Engineer: A phenylalanine stands out in a loop near the N-terminus of our target, a pilus assembly protein from Oceanospirillaceae.

The target sequence is MLARDYQEKRNFIRMQMDVPATITLTHNDQVIQARCLDLSGNGMLLSSPEPIQEESIFHIVISSTRPNLPPLEAEVKCTRCIEKDGQYEIGVLIEDIN

The starting 86-residue minibinder is SIRRIIRSIREVVKVAREQGADVYAIGFIIVYSDHLVKLLEKKAEQGDKEAEKYAEENLRILEKFANGEISAEEFVREIKNVLNKI

The two are predicted to dock like this:
């Protein structure tokens, strides 16, 4: 009970952003240049020019412009894909981080 | 001690914002720190005594950042090093 409440409160920590994110689809190695709109400990919100199938697993790289900050590399699972203003709003859960 | 890490993540993010850290640094801190907490919680639930060791190591890293001893970039690198040991 308490651990569950902690996880729910911890998931309120979000960083809103609008930064490039490079997607690589695992099934065909297609690369999509998307944008990351927010980050949390368990997920991301992305804006993509192309749809991504729900439940698919793919790779994301977010590279900082700072010289000494290593890129964020994660394996994620698509939980929703909604078309919005000619783009696709993609919600993902983080499965693993390198 | 895992509960102390959760409280400290909020404090570290607050400190990072007050110091003018960019969105990449703050976002990466959140993602890496939360992922580490998830792994430590899982190990603790499995009875793994090493979970407390890594929790204390992470608390020392959080303290160094809060005290200005390491940069946000160094903090991210240190957390990744702990993750690699797990």
């Amino acid at each position: 009970m308490l651990a569950r409440d902690y996880q729910e409160k911890r998931n309120f920590i979000r960083m809103q952003m609008d930064v490039p994110a490079t997607i690589t689809l695992t099934h065909n190695d297609q690369v999509i240049q998307a944008r990351c709109l927010d980050l949390s400990g368990n997920g991301m919100l992305l804006s993509s020019p192309e749809p991504i199938q729900e439940e698919s697993i793919f790779h994301i790289v977010i590279s900082s412009t700072r010289p000494n900050l290593p890129p964020l590399e994660a394996e994620v699972k698509c939980t929703r894909c909604i078309e919005k203003d000619g783009q696709y709003e993609i919600g993902v859960l983080i499965e693993d981080i390198n | 001690s895992i509960r102390r890490i959760i409280r400290s993540i909020r404090e570290v993010v607050k400190v990072a914002r007050e110091q003018g850290a960019d969105v990449y640094a703050i976002g990466f801190i959140i993602v890496y720190s939360d992922h580490l907490v998830k792994l430590l919680e899982k190990k603790a639930e499995q009875g793994d005594k090493e979970a407390e060791k890594y929790a204390e190591e992470n608390l020392r890293i959080l303290e160094k950042f809060a005290n200005g001893e390491i940069s946000a970039e160094e903090f991210v690198r240190e957390i990744k090093n702990v993750l690699n040991k797990i």

How does it sit?

Analyst: Its second helix lies across the target's M15, L39, L72 and I97, with salt bridges to target R10 and R66 on either side. All structures and outcomes here come from computation, not experiment.

Engineer: What does the first step, I6->L/D22->L in the binder, do?

Analyst: It is predicted to be neutral. Position 6 leaves target Y6, and position 22 loses its salt bridge to target R66. The pose shifts, and new contacts with target P70, I97 and N98 may compensate.

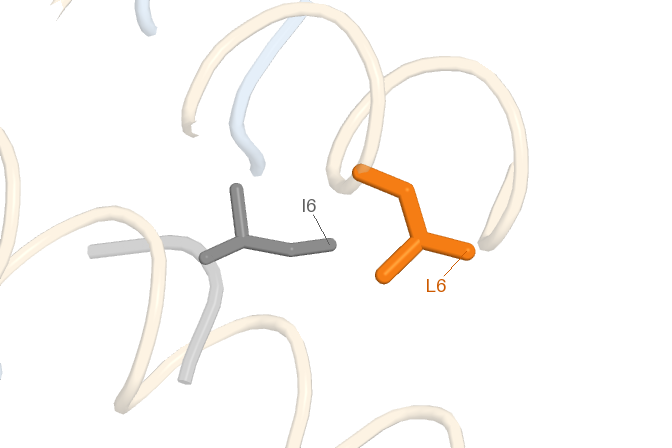
Binder I6->L, with the old side chain gray and the new orange; target residues, blue elsewhere, are too distant to draw. In every panel, a dashed line is a polar contact in that particular model; the text follows the consensus of the predictions, so the two can differ.

Engineer: And R17->Q/F28->Y?

Analyst: That scores far below the start. Binder R17 only grazes the target, while F28 nestles among target I62, L69, P71 and L72. The variant has no reliable pose, so contacts cannot explain the loss.

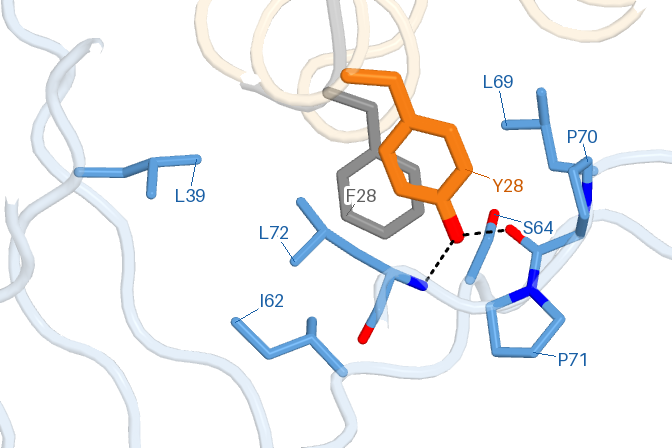
F28->Y among target I62, L69, P71 and L72.

Engineer: What about I30->L/V31->M?

Analyst: It is predicted to be severely damaging. Binder I30 meets target I13 and S40, and V31 meets L39, L72 and I97. The substitutions may spoil that fit, but no dependable pose emerges to show how.

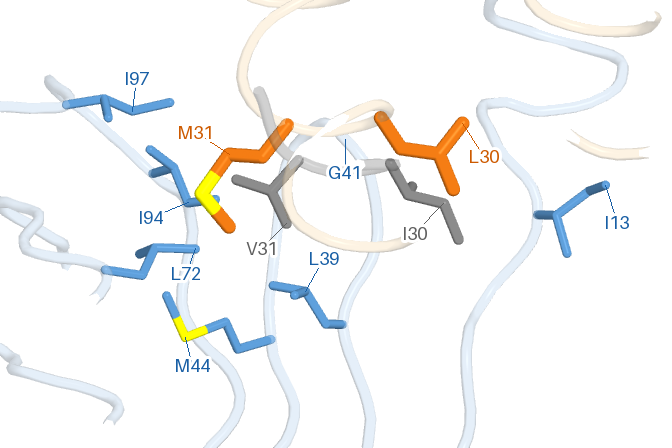
I30->L/V31->M near target I13, L39, L72 and I97.

Engineer: How does R17->D fare?

Analyst: Predicted affinity increases, making this the incumbent. The arginine brushes target R14 and M15; the aspartate has no lasting contact. The pose shifts, bringing binder V12 against target L69 and V15 against N68. Removing a positive charge near target R14 may help.

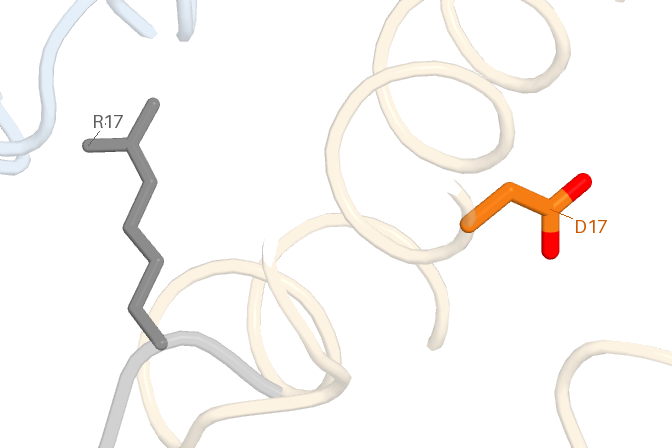
R17->D, with no target residue close enough to draw.

Engineer: With D17 kept, what does I30->E do?

Analyst: It is predicted to be deleterious. The isoleucine rests against target M15; the glutamate instead touches F12 and hydrogen-bonds to the G41 backbone. That bond probably cannot repay putting a charge into a greasy patch.

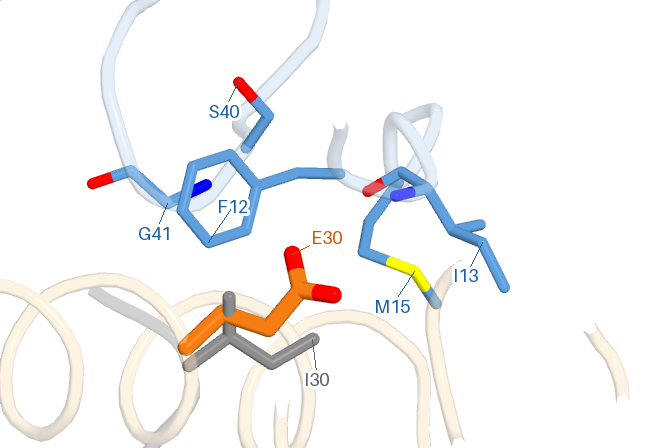
I30->E beside target F12, M15 and G41.

Engineer: And V12->I?

Analyst: It is a poorer predicted binder. The isoleucine keeps the valine's contact with target L69 and adds P70. Contacts alone do not explain the drop, though space may be tight.

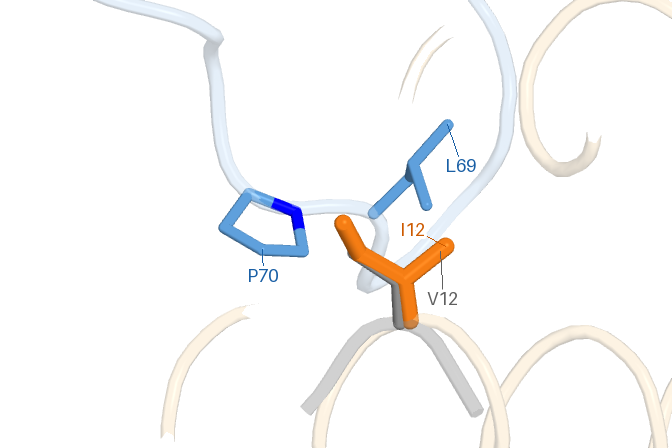
V12->I against target L69 and P70.

Engineer: What comes of F28->Y/D34->Q?

Analyst: The pair scores above the incumbent and replaces it. Binder Y28 keeps target L72 and gains P70, giving up L39, I62, L69 and P71. Q34 loses the salt bridge to target R10 but stays against F12 and G41. Binder Y24 gains a hydrogen bond to the target's I62 backbone. Neither substitution can take sole credit, but the tyrosine's earlier showing evidently depends on context.

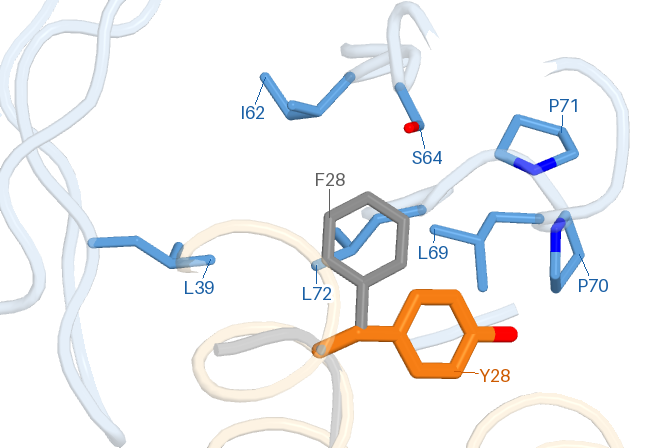
F28->Y near target L69, P70 and L72.

Engineer: Building on that, R4->T/K38->Y?

Analyst: Predicted affinity decreases sharply. Threonine still touches target N98 but lacks the arginine's hydrogen bond to its backbone, while position 38 stays marginal. Binder Y24 also loses its hold on target I62, which may contribute.

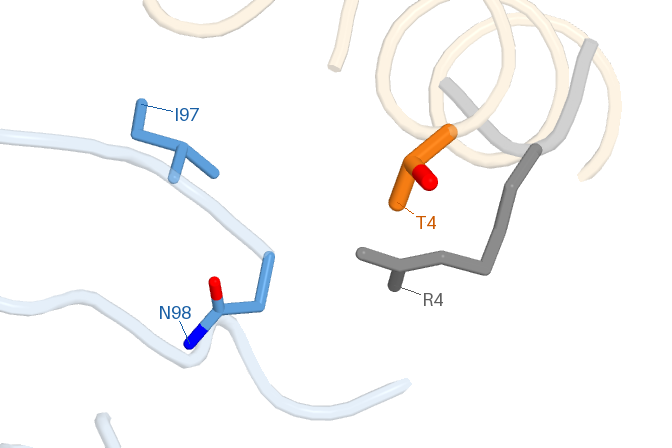
R4->T beside target I97 and N98.

Engineer: What about A66->I?

Analyst: It is predicted to be tolerated, with no clear gain, so the incumbent stays. Alanine scarcely reaches target N11 and I13, whereas isoleucine meets Y6, K9, R10 and I13. Binder V31 loses target L72, perhaps offsetting that.

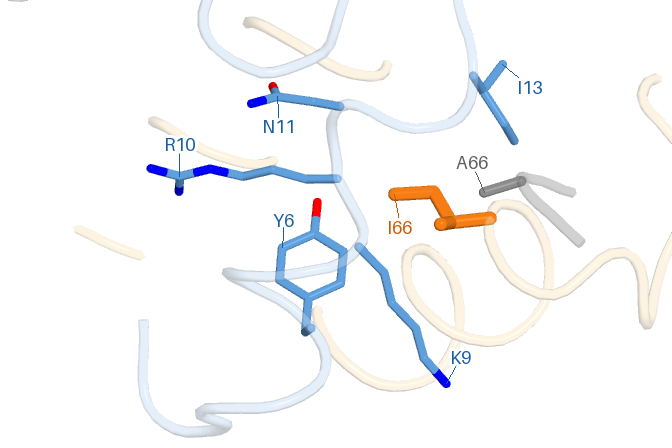
A66->I near target Y6, K9, R10 and I13.

Engineer: And V12->F?

Analyst: It scores far below the incumbent. The ring touches target L69 and P70, as the valine does, but binder Y24 loses target I62 and V23 loses M17. The bulk may lever the neighboring helix out of place.

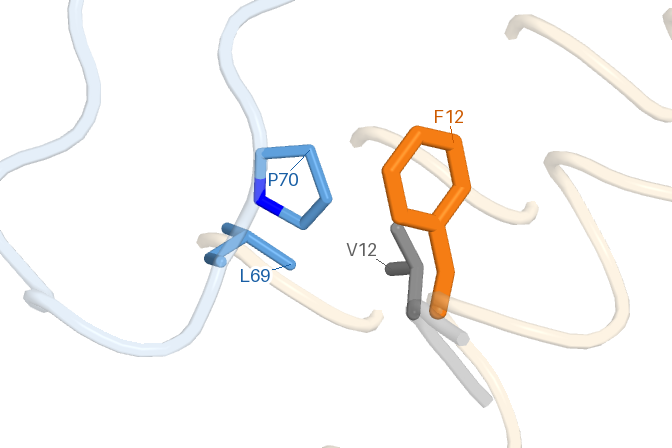
V12->F against target L69 and P70.

Engineer: What if it is R4->K/V12->F?

Analyst: That is a much poorer predicted binder too. Lysine hydrogen-bonds to target N98, as the arginine does, and F12 in the binder still meets target L69 and P70. The same I62 and M17 contacts vanish, again suggesting crowding.

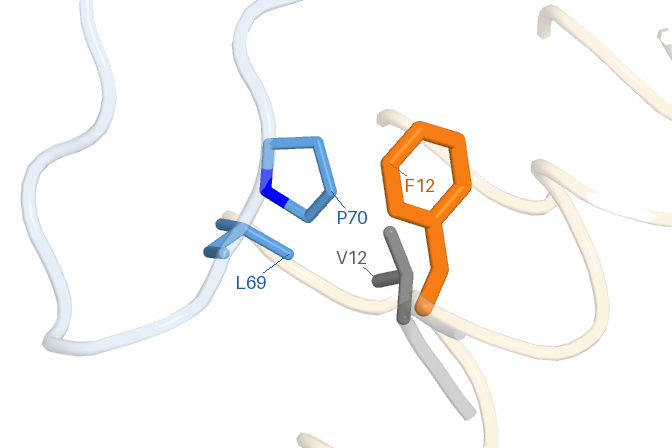
V12->F, from the paired substitution, beside target L69 and P70.

Engineer: How about Q34->N/A66->D?

Analyst: This step is predicted to be advantageous and becomes the incumbent. Binder N34 keeps target G41, leaves F12 and hydrogen-bonds to R10. Unlike the alanine, binder D66 forms a salt bridge with target R10, touches F12 and hydrogen-bonds to the I13 backbone. Both plausibly suit this positively charged loop, though their shares are unresolved.

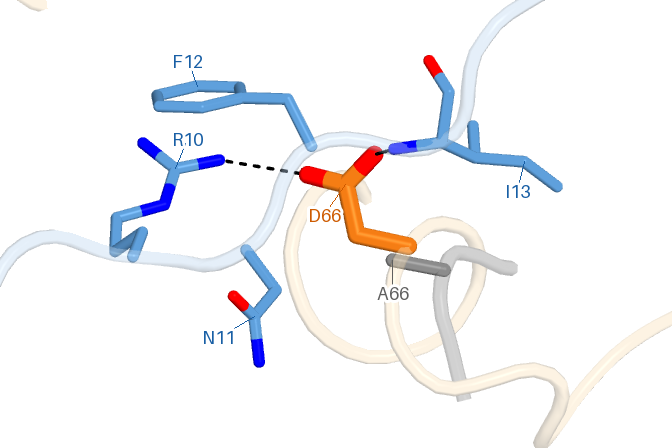
A66->D with target R10, F12 and I13.

Engineer: From there, G20->S/L62->A?

Analyst: Predicted affinity decreases. Binder position 20 keeps its backbone hydrogen bond to target R66, and position 62 still just skims R10. Contacts offer no explanation; the binder's own fold may need the flexible glycine or the leucine's bulk.

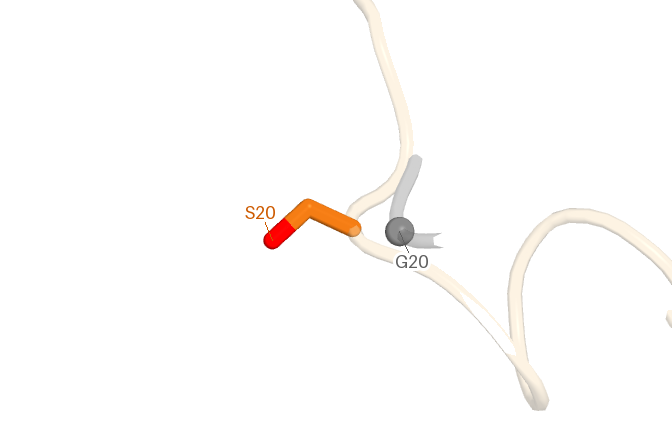
G20->S, with no target residue near enough to show.

Engineer: And V23->S/Y24->R?

Analyst: They are predicted to be damaging. Serine keeps target M15 but trades M17 for a hydrogen bond to the Q16 backbone. Binder Y24 hydrogen-bonds to the backbones of target I62, P70 and L72. Arginine loses all those bonds and, despite a new one to T65, lies near target R66, where repulsion is likely.

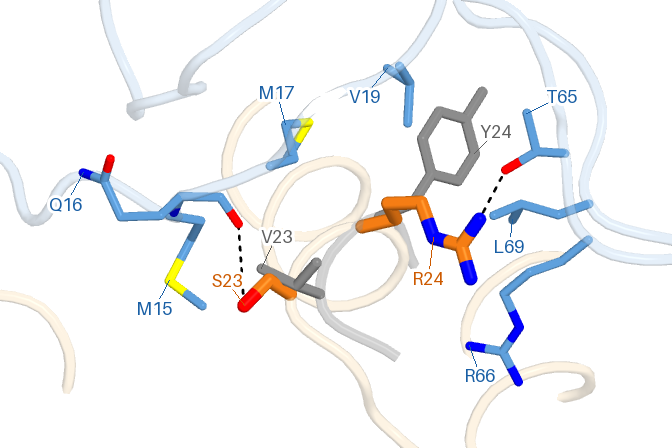
V23->S/Y24->R near target M15, Q16, T65 and R66.

Engineer: What does D22->E/K38->H give?

Analyst: It scores below the incumbent. The longer acid loses the salt bridge to target R66 and only grazes P67, while position 38 loses its faint contact with target I94. The pose shifts and binder V12 leaves target L69. Since the earlier leucine variant drops that bridge without a net cost, the bridge may not be the whole reason.

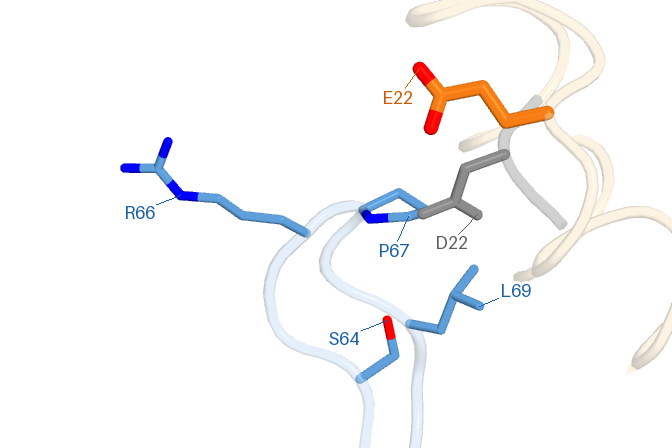
D22->E near target R66 and P67.

Engineer: And I30->M?

Analyst: Predicted affinity is essentially unchanged, and the incumbent stays. Methionine keeps target M15 and adds I13 and S40, so this patch seems to accept a flexible nonpolar chain without rewarding it.

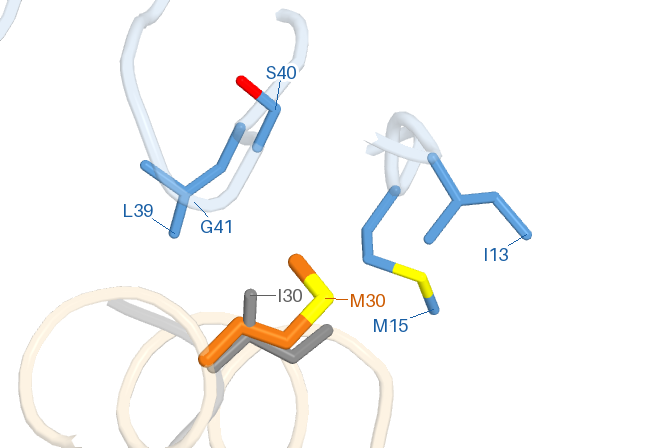
I30->M beside target I13, M15 and S40.

Engineer: What about I30->Y/V31->M?

Analyst: The pair is predicted to be strongly deleterious. Tyrosine extends beyond target M15 to I13, S40 and G41, and methionine exchanges target I97 for M44. Binder V23 loses target M15 and M17, suggesting that the bulk displaces the helix. Both designs with binder M31 fare badly, though it never appears alone.

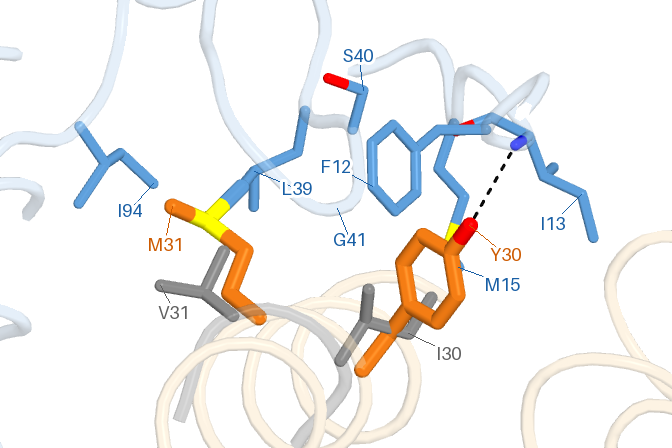
I30->Y/V31->M near target I13, M15, L39 and I94.

Engineer: And L62->I/D66->V?

Analyst: It is a poorer predicted binder. Position 62 remains marginal, but valine merely touches target I13, giving up the aspartate's backbone hydrogen bond, F12 contact and R10 salt bridge. Those losses are the likely cause.

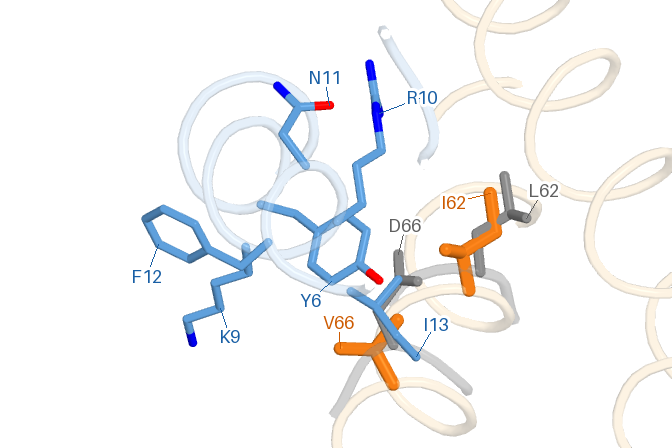
L62->I/D66->V near target R10, F12 and I13.

Engineer: Which design is best overall?

Analyst: The one carrying R17->D/F28->Y/D34->N/A66->D scores far above the start, with a confidently predicted interface.

Its sequence is SIRRIIRSIREVVKVADEQGADVYAIGYIIVYSNHLVKLLEKKAEQGDKEAEKYAEENLRILEKFDNGEISAEEFVREIKNVLNKI

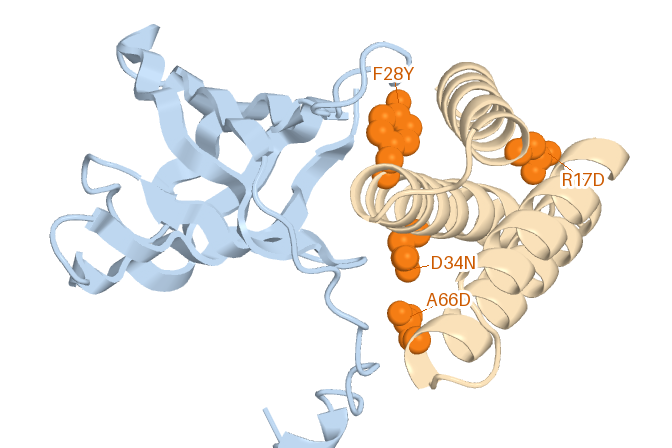
The final complex, target pale blue and binder pale orange, with side chains that differ from the start as orange spheres.

Engineer: So what does this target want from a binder?

Analyst: The predictions favor compact nonpolar side chains at the center: binder V31 against target L39, L72, I94 and I97, V23 against M15 and M17, and isoleucine or methionine at 30. Valine suits binder position 12, against target L69 and P70. The best design also has tyrosines at 24, bonding to the target backbone, and at 28, against target P70 and L72.

At the edges they favor short acidic or polar residues: binder N34 and D66 for target R10, D22 for target R66, and aspartate over arginine at 17. They disfavor extra bulk at binder position 12 and probably 31, glutamate at 30, and probably a positive charge at 24. More contacts alone do not make a better predicted binder.